# A nanobody against a CRAL-TRIO domain-containing protein from Euplotes harpa

This site posed a problem of mixed chemistry. A largely helical patch of isoleucine, valine, methionine and phenylalanine lay beside several arginines, so a binder had to cover a greasy surface while accommodating the positive charges at its edge. All structures and outcomes described here came from computation, and none was measured.

Target sequence: MANKTYDAITEHKAFVSTNLPPNISGLEKYHDSGIFYICNRDHCFRPVLVLDLGKLLKSEIEEEEILRYTIFIIEWLINNAMVPGKIENWFVIVDCANLGFTKIPRAKMRRVINTMRNVYRGRLYRVGMINMTMMLRIVLSTVHAFIDQFTAKKMFTYGSNYQEFLKTHIDAGKLEEKFGGTYPTITEEFFLPHLD

Starting nanobody: QVQLQESGGGLVQAGGSLRLSCAASGQTGGVVHMGWFRQAPGKEREFVALINRRRGITYYADSVQGRFTISRDNAETTVYLQMNSLKPEDTAVYYCAALSLLDTKLLDIEFYWGQGTQVTVSS

The two are predicted to dock like this:
């Protein structure tokens, strides 16, 4: 059932994408990586996006590849899961677990961050950065003065005590168990948009 | 480009003290934090202490909290690490580090490292 739904969504997007952003041809090996995926909606029906920095760090995915993958997912959301005038932005969870200071994937994220700032400006509702280590907080503070205030006020950072923040925005039934909700933690078929 | 020059390492008996210094030079205007990391043989480099140049806010690893003190000079180009109550477990090469913001538009950050100075704490 899920595989047929996944194939149908992929075929529909490919068919419609003749005049849309680049496809992810050649990136099929990353479809189930779990690096970046869609998981349900918040209280106001905004898509919830999950970025797993630990998986990104450990992967062989290159900066251009993660950029193309990100653009594909984002353009799919805009065209298929969002409603102009009603649902125009997304909520992002950035999971910072298992990061060491010297292993932050900055090079892989540089172009993605700049694309999100410049091309998709205004599309971020809020980002919750969770499981942040002291070192990552120090790194973030390095750039804090140069993040525009509009973006900075949408950024929320937490160590291990983040679950109440997430549940303020996302019903427990829509939030994965690994983040303190009751939705089964996604472990496969990450490319399939889980939008209940 | 930021160049970092450490000094002050050496051999000391357990319970003793050492003071490390690190001077930054070159294009230091983008440096936000300075401090030290250390690397024992066969282990990965680990955080020891950092200080924010402008605000003076300090950060310490749990293993050194209360024994080590990081400080900076008035010109904000030199940082010091006062290491007291040294233990054999503190034996490592200590690397000065500078965390610098290189490009505000790309939010490009860089870590600069010194050559390292050996600290050996004998039993």
């Amino acid at each position: 059932m899920a595989n047929k739904t996944y194939d149908a969504i992929t075929e529909h997007k490919a068919f419609v994408s003749t005049n849309l952003p680049p496809n992810i041809s050649g990136l099929e090996k990353y479809h189930d990586s779990g690096i970046f995926y869609i998981c349900n909606r918040d209280h106001c029906f905004r898509p919830v996006l999950v970025l797993d920095l630990g998986k990104l760090l450990k992967s062989e995915i290159e900066e251009e590849e993660i950029l193309r993958y990100t653009i594909f997912i984002i353009e799919w959301l805009i065209n298929n899961a969002m409603v102009p005038g009603k649902i125009e932005n997304w909520f992002v969870i950035v999971d910072c677990a298992n990061l060491g200071f010297t292993k932050i994937p900055r090079a892989k994220m540089r172009r993605v961050i700049n694309t999100m700032r410049n091309v998709y400006r205004g599309r971020l509702y809020r980002v919750g950065m969770i499981n942040m280590t002291m070192m990552l907080r120090i790194v973030l503070s390095t750039v804090h003065a140069f993040i525009d205030q509009f973006t900075a006020k949408k950024m929320f950072t937490y160590g291990s005590n983040y679950q109440e923040f997430l549940k303020t925005h996302i019903d427990a039934g829509k939030l994965e168990e690994k983040f303190g909700g009751t939705y089964p933690t996604i472990t496969e078929e990450f490319f399939l948009p889980h939008l209940d | 480009q930021v160049q970092l020059q450490e000094s002050g390492g050496g051999l000391v008996q357990a319970g003793g003290s050492l003071r490390l210094s690190c001077a930054a030079s070159g294009q230091t205007g983008g440096v936000v934090h300075m401090g030290w990391f250390r690397q024992a043989p066969g282990k990965e480099r680990e955080f020891v202490a950092l200080i924010n140049r402008r605000r003076g806010i300090t950060y310490y690893a749990d293993s050194v909290q209360g024994r080590f003190t990081i400080s900076r000079d008035n010109a904000e180009t030199t940082v010091y690490l006062q290491m007291n109550s040294l233990k054999p477990e503190d034996t490592a090469v200590y690397y000065c580090a500078a965390l610098s913001l290189l490009d505000t538009k790309l939010l490009d950050i860089e870590f600069y490292w010194g050559q390292g100075t050996q600290v050996t704490v004998s039993s």

Residues are numbered sequentially along each chain, without an antibody numbering scheme. Each mutant was built on, and compared with, the best design so far, called the working design.

## CDR3 and CDR1 on the target's helices

When T104K/L106Y was introduced into the starting nanobody, predicted binding improved. In CDR3, Leu106 had only grazed the target's Arg110, whereas the larger Tyr106 lay against both Arg110 and Asn114. Lys104 rested on the target's Phe146, as threonine had. The wider reach of the ring was a plausible cause, though the two changes were not separated. Both were carried forward.

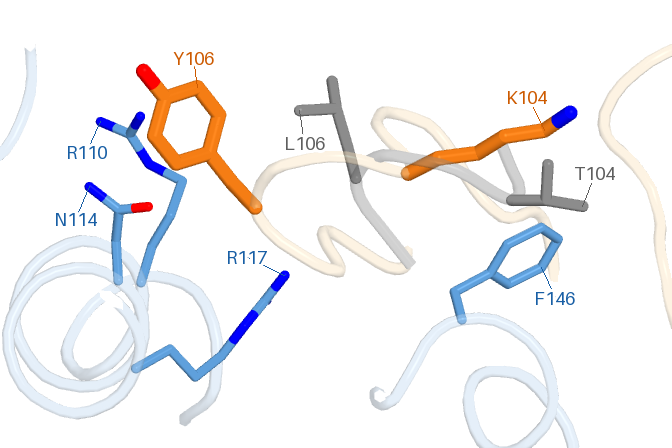
L106Y and T104K near the target's Arg110, Asn114 and Phe146, with old side chains gray, new ones orange and target residues blue. Here and below, any dashes link polar atoms that lie close in one sampled model; a bond that most other predictions lack is treated as absent in the text.

The H33F/L107Y/D108E substitutions enhanced predicted affinity. In CDR1, Phe33 kept histidine's packing on the target's Ile138 and Thr142 but gave up a hydrogen bond to Thr142. Tyr107 retained leucine's contacts with the target's Val143 and Phe146, reached Ile147 and hydrogen-bonded to Arg117. Glu108 preserved the salt bridge to the target's Arg110 and also touched Ala107. Elsewhere, the binder's Asp103 paired with Arg110, while its Leu50 and Tyr106 reached the target's Met135 and Ile113, respectively. This mutant became the working design.

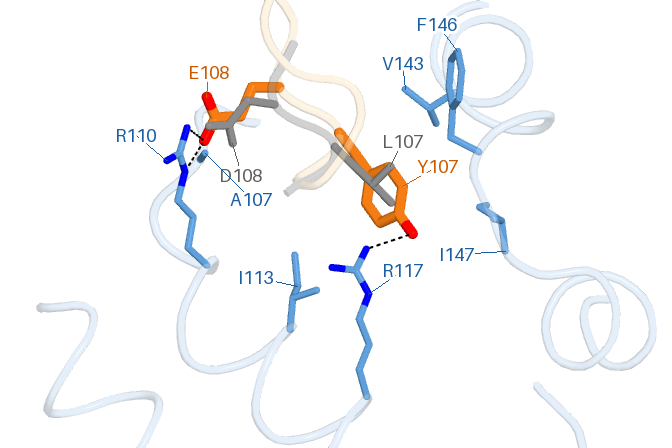
L107Y and D108E with the target's Arg110, Arg117, Val143, Phe146 and Ile147.

The sequence containing L99R/K105N/Y106R was predicted to bind far more loosely. It could not be placed reliably on the target, so only the former contacts offered clues. Leu99 had packed on the target's Val139, Lys105 had hydrogen-bonded through its backbone to Arg117, and Tyr106 had covered Arg110, Ile113 and Asn114. New positive charges probably suited neither the greasy patch nor its basic edge.

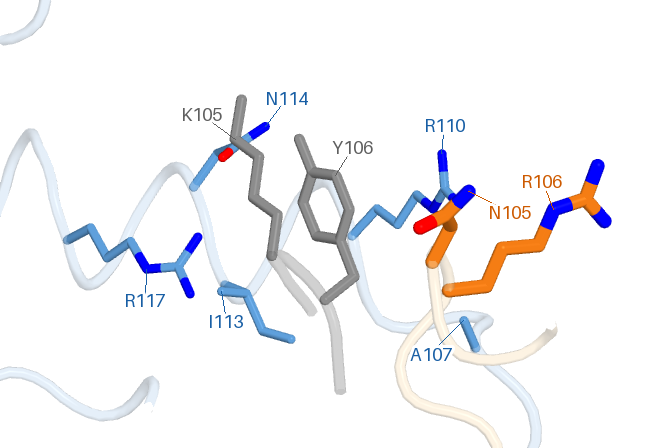
Y106R and K105N laid onto the earlier design's pose, near the target's Arg110, Asn114 and Arg117.

The Y106D/Y107L mutant was evaluated as strongly detrimental to predicted binding, and no dependable binding geometry emerged. It removed both tyrosine rings, along with the hydroxyl groups able to bond to the target's Asn114 and Arg117. This mutant alone could not show which loss mattered more.

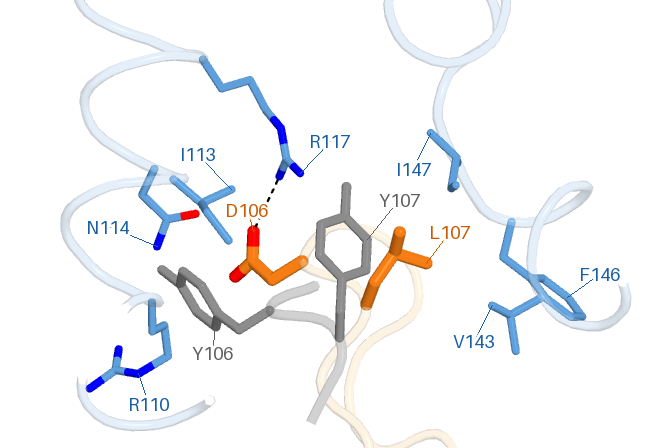
Y107L and Y106D beside the target's Asn114, Arg117, Val143 and Phe146.

## Binder position 111 and the target's Met135

With F111V engineered in, the nanobody was expected to be a much looser partner. Phe111, late in CDR3, had packed on the target's Ile104 and Met135, and the valine mutant found no convincing placement. A short, branched side chain probably could not fill the space that the ring had occupied.

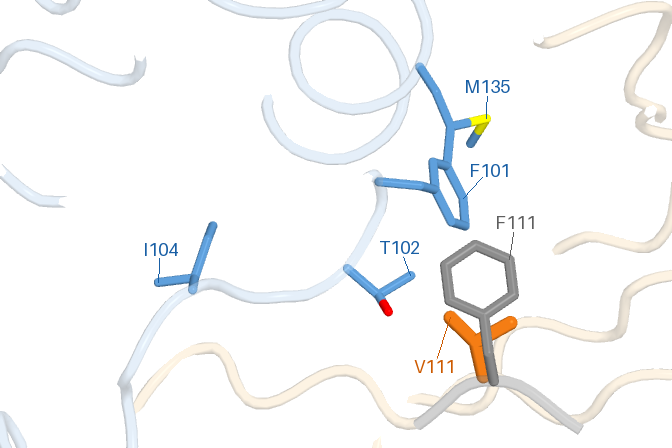
F111V near the target's Phe101, Ile104 and Met135.

Due to F111W, the modelled interaction was reinforced. Trp111 stayed on the target's Met135 but no longer touched Ile104. The binder's Glu108 traded the target's Ala107 for Arg106, while its Phe47 and Ile109 lost contact with the target's Ile138 and Ile104, respectively. These shifts did not clearly explain the gain, although the order of valine, phenylalanine and tryptophan suggested a preference for a large aromatic. Trp111 was kept.

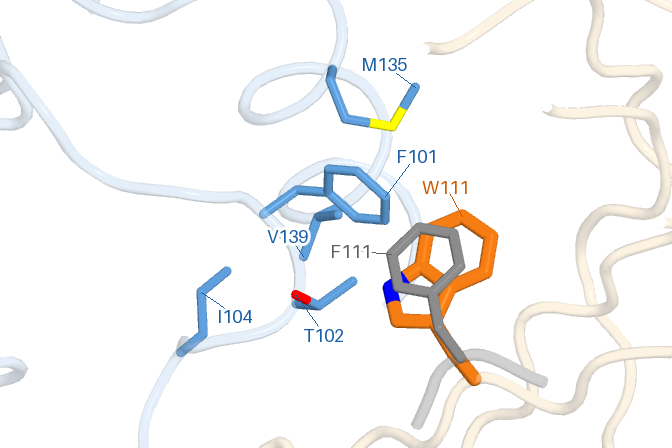
F111W with the target's Phe101, Ile104, Met135 and Val139.

## CDR3 and the arginine-rich edge

When L99F/Y107V/E110P went into the working design, predicted binding declined sharply, leaving the mutant's position on the target uncertain. Leu99 had sat on the target's Val139 and Thr142, Tyr107 had stretched from Arg117 to the Phe146 region, and Glu110 had just brushed Arg106. Crowding by phenylalanine, the short reach of valine or a backbone stiffened by proline could each have contributed.

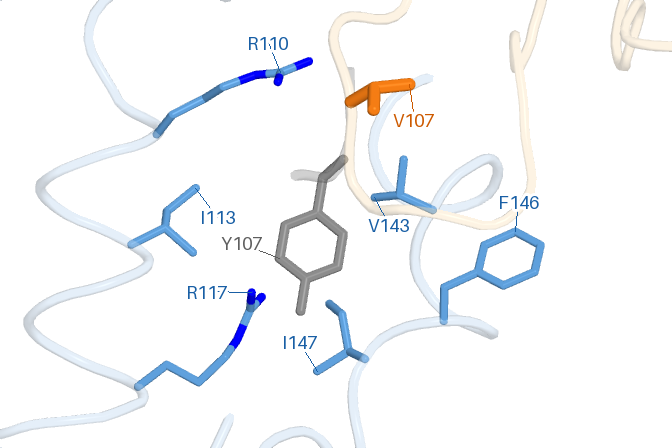
Y107V laid onto the earlier design's pose, among the target's Arg117, Val143, Phe146 and Ile147.

The Y106D substitution alone greatly reduced predicted affinity. Asp106 still touched the target's Arg110 but lost Ile113 and Asn114, including the hydrogen bond to the latter. The binder's Asp103 and Glu108 also lost their salt bridges to Arg110, and Glu108 left the target's Arg106. An acid beside an arginine might look attractive, but the tyrosine ring apparently both covered the helix and helped keep the neighboring acids in place.

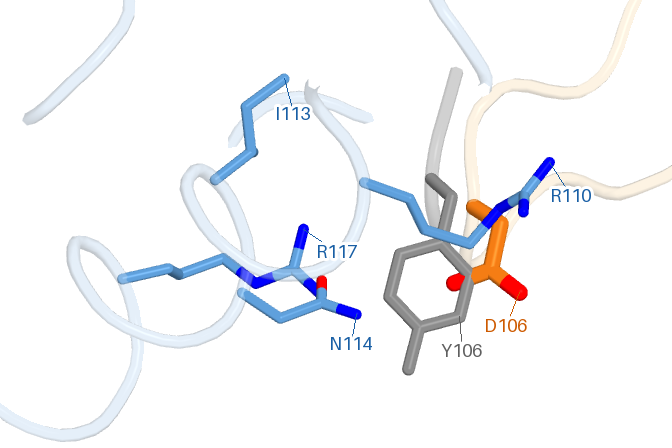
Y106D facing the target's Arg110, Ile113 and Asn114.

The sequence containing K105E was predicted to bind with about the same tightness. Glu105 kept the backbone hydrogen bond to the target's Arg117 and added salt bridges to Arg117 and Lys4. Exposed charge pairs often gain little over their interactions with water, which may explain the indifference. Lys105 stayed in the working design.

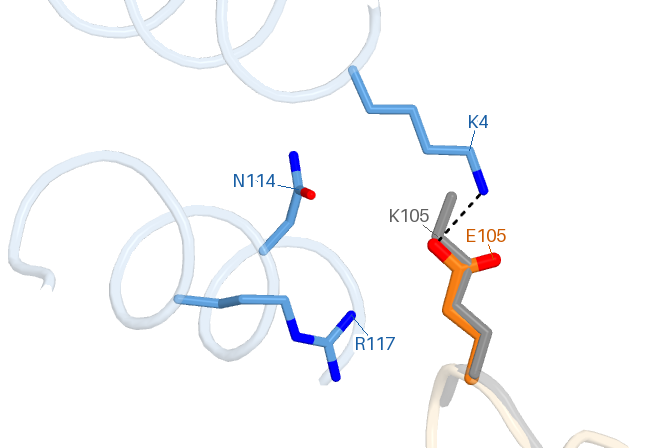
K105E near the target's Lys4, Asn114 and Arg117.

For the K104F/Y106W/Y107D mutant, the computed verdict was strongly detrimental, and its contacts could not be assigned with confidence. It replaced the lysine resting on the target's Phe146 and both hydrogen-bonding tyrosines. Aspartate seemed ill suited to the target's greasy Val143, Phe146 and Ile147, but the new rings could also have fitted poorly.

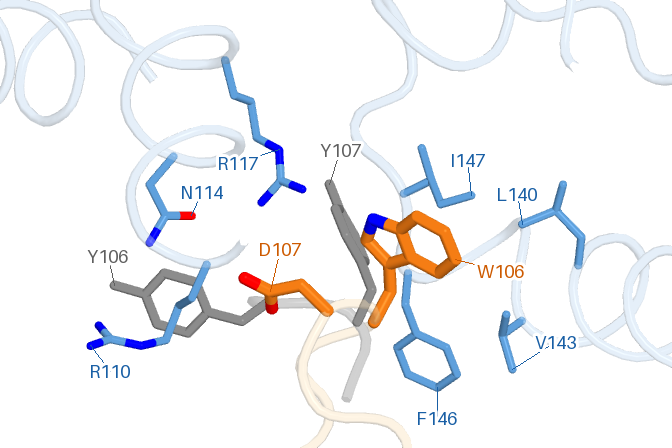
Y107D and Y106W with the target's Arg110, Asn114, Arg117 and Phe146.

## The surface around the target's Val139 and Phe146

With F33Y/E108I/I109G built in, the target was predicted to find the nanobody a far looser partner, and no trustworthy complex resulted. Tyr33 added a hydroxyl to a ring that had packed on the target's Ile138 and Thr142. Ile108 could not form glutamate's salt bridge to the target's Arg110, and Gly109 lacked the side chain that had touched Val139. The blame could not be divided.

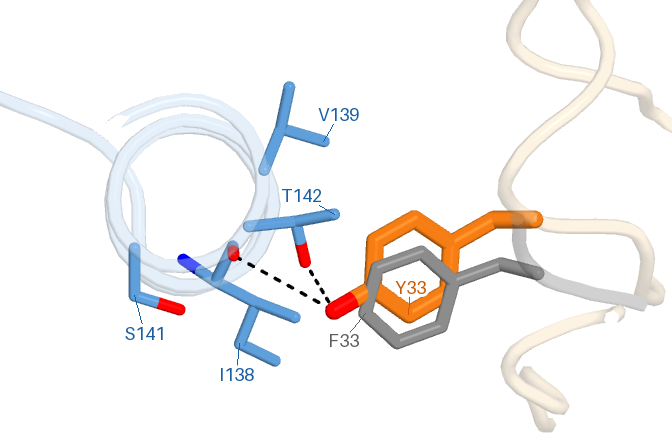
F33Y beside the target's Ile138, Ser141 and Thr142.

Owing to D103Q/Y107M/I109L, the modelled interaction was severely undermined, with no settled orientation. Gln103 removed a charge that had paired with the target's Arg110, Met107 lacked the hydroxyl for Arg117, and Leu109 reshaped the side chain that had met Val139. Keeping positions 107 and 109 hydrophobic was evidently not enough in this combination.

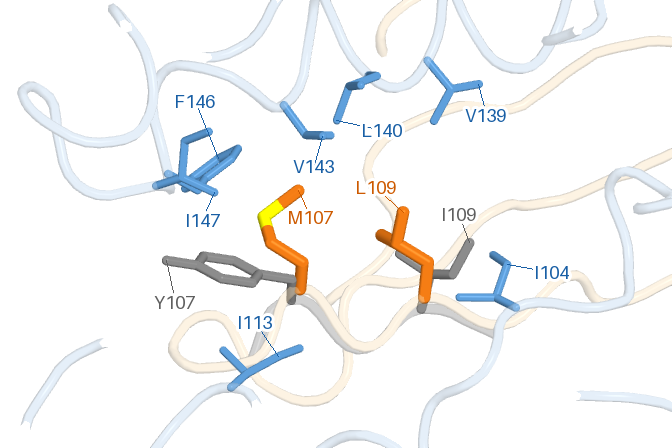
Y107M and I109L near the target's Ile104, Val139, Val143 and Phe146.

When Y106L/I109L/W111F was introduced, predicted binding fell steeply, and the complex was too uncertain to interpret. The mutant undid the tyrosine on the target's Asn114 and the tryptophan on Met135, and again altered the contact with Val139. Since F111W had helped on its own, its reversal probably accounted for some of the decline.

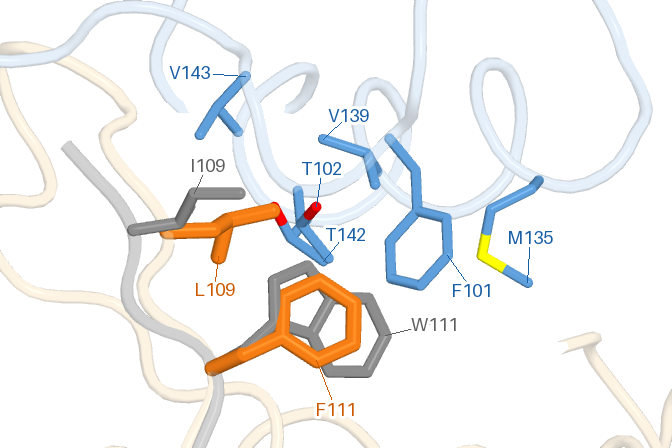
W111F and I109L laid onto the earlier design's pose, near the target's Phe101, Met135 and Val139.

The Y59F/L99Y/I109L substitutions lowered predicted affinity by a wide margin and gave no credible arrangement of the chains. In CDR2, Tyr59 had packed on the target's Met134 and Ile138, and phenylalanine removed only its hydroxyl. Tyr99 was a bulkier replacement for the leucine on the target's Val139 and Thr142, and may have been crowded. Leu109, replacing another contact with Val139, was again present in a poor mutant but was never tested alone.

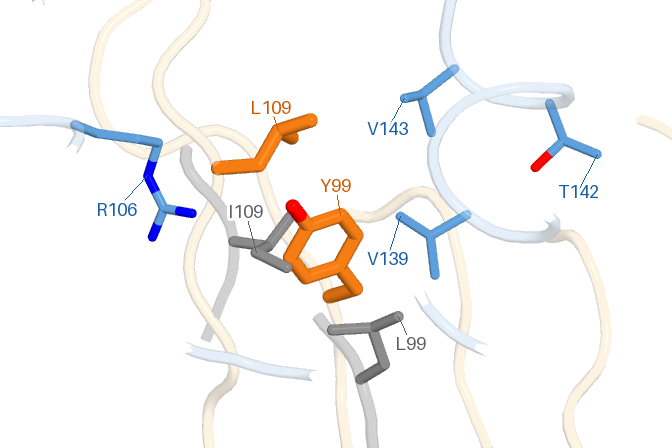
I109L and L99Y with the target's Arg106, Val139, Thr142 and Val143.

The sequence containing only Y107L was predicted to bind more loosely. Leu107 still packed on the target's Val143, Phe146 and Ile147 but could not hydrogen-bond to Arg117. The binder's Tyr106 also lost its bond to the target's Asn114, and Glu108 lost contact with Arg106. Tyrosine's advantage therefore seemed to lie in adding a polar anchor that steadied the loop.

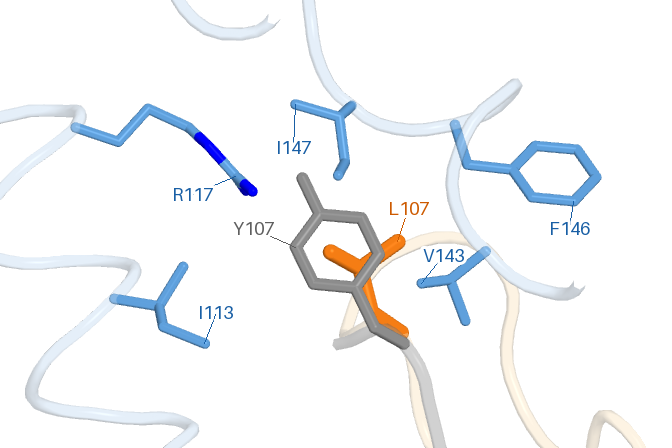
Y107L among the target's Arg117, Val143, Phe146 and Ile147.

The I109V mutant was computed to be beneficial. Ile109 had packed on the target's Val139, whereas Val109 packed on Ile104 in a neighboring target loop. Trimming one carbon while keeping the branched shape may have let CDR3 sit more comfortably, although the exchange of contacts did not itself explain the gain. Val109 joined the working design.

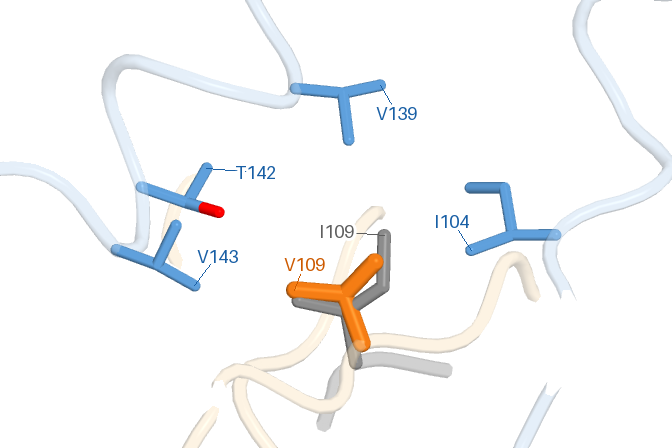
I109V with the target's Ile104, Val139 and Val143.

Engineering in F33L/K104L/E110A was expected to make the nanobody a much looser partner. Leu33 kept the target's Ile138 and Thr142 and added Val139, and Leu104 stayed on Phe146. Ala110, however, made no lasting contact, whereas Glu110 had by then formed a salt bridge with the target's Arg106. The binder's Leu99 and Tyr107 lost the target's Thr142 and Ile113, respectively, and Tyr106 lost its bond to Asn114. The missing charge pair was a plausible but unproven cause.

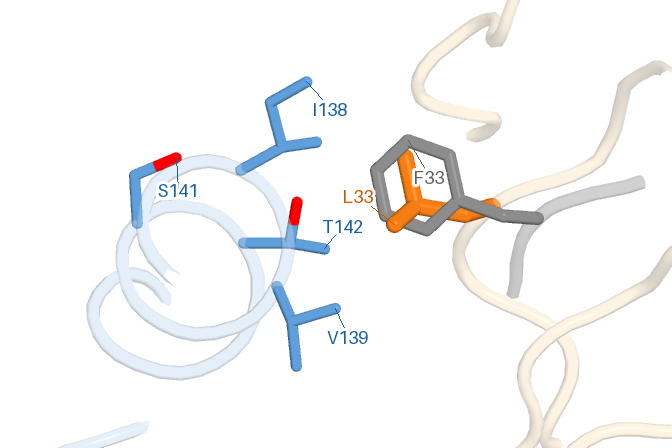
F33L against the target's Ile138, Val139 and Thr142.

Due to L99R alone, the predicted interaction was badly undermined, and no reliable placement remained. Leu99, at the start of CDR3, had covered the target's Val139 and Thr142. Arginine probably forced a long, charged side chain into a snug, mostly nonpolar space, a reading that also fitted the poor mutants carrying bulky rings there.

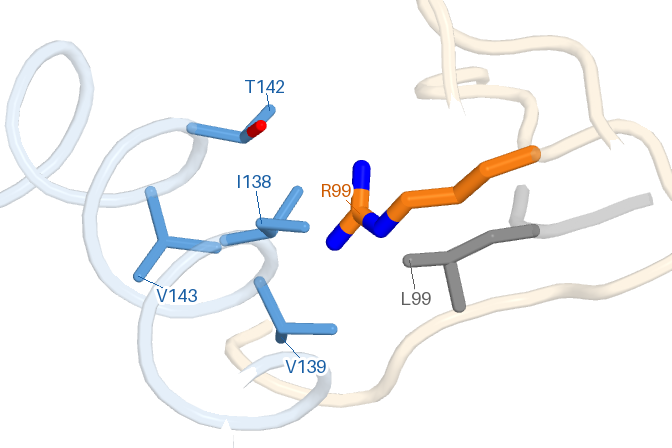
L99R near the target's Ile138, Val139, Thr142 and Val143.

## The whole interface

The best design overall carried H33F/T104K/L106Y/L107Y/D108E/I109V/F111W. It was predicted to bind far better than the starting nanobody, and its interface was modelled with confidence.

Final nanobody: QVQLQESGGGLVQAGGSLRLSCAASGQTGGVVFMGWFRQAPGKEREFVALINRRRGITYYADSVQGRFTISRDNAETTVYLQMNSLKPEDTAVYYCAALSLLDKKYYEVEWYWGQGTQVTVSS

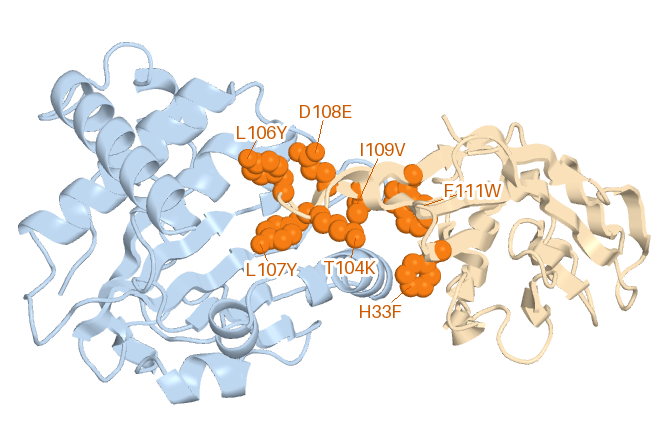
The final complex, with the target pale blue, the binder pale orange and side chains that differ from the start as orange spheres.

## What the target wants from a binder

The predictions favored tyrosines at binder positions 106 and 107, combining packing with hydrogen bonds to the target's Asn114 and Arg117. They favored tryptophan at 111, which in the final model lay on the target's Met135 and hydrogen-bonded to the backbone of Phe101. Compact hydrophobic residues suited positions 99 and 109, with leucine on the target's Val139 and Thr142 and valine on Ile104.

The binder's Phe33, Phe37, Phe47, Leu50, Tyr59 and Trp113 covered much of the remaining greasy surface, and Leu101 and Lys104 rested on the target's Phe146. At the edge, the binder's Asp103 and Glu108 paired with the target's Arg110, and Glu110 with Arg106. None of these side chains was tested singly. Position 105 bonded through its backbone and accepted either charge.

The predictions argued against arginine at binder position 99, aspartate at 106, leucine at 107 and a small side chain at 111. Less certainly, they disfavored bulky rings at 99 and removal of the acids facing the target's arginines.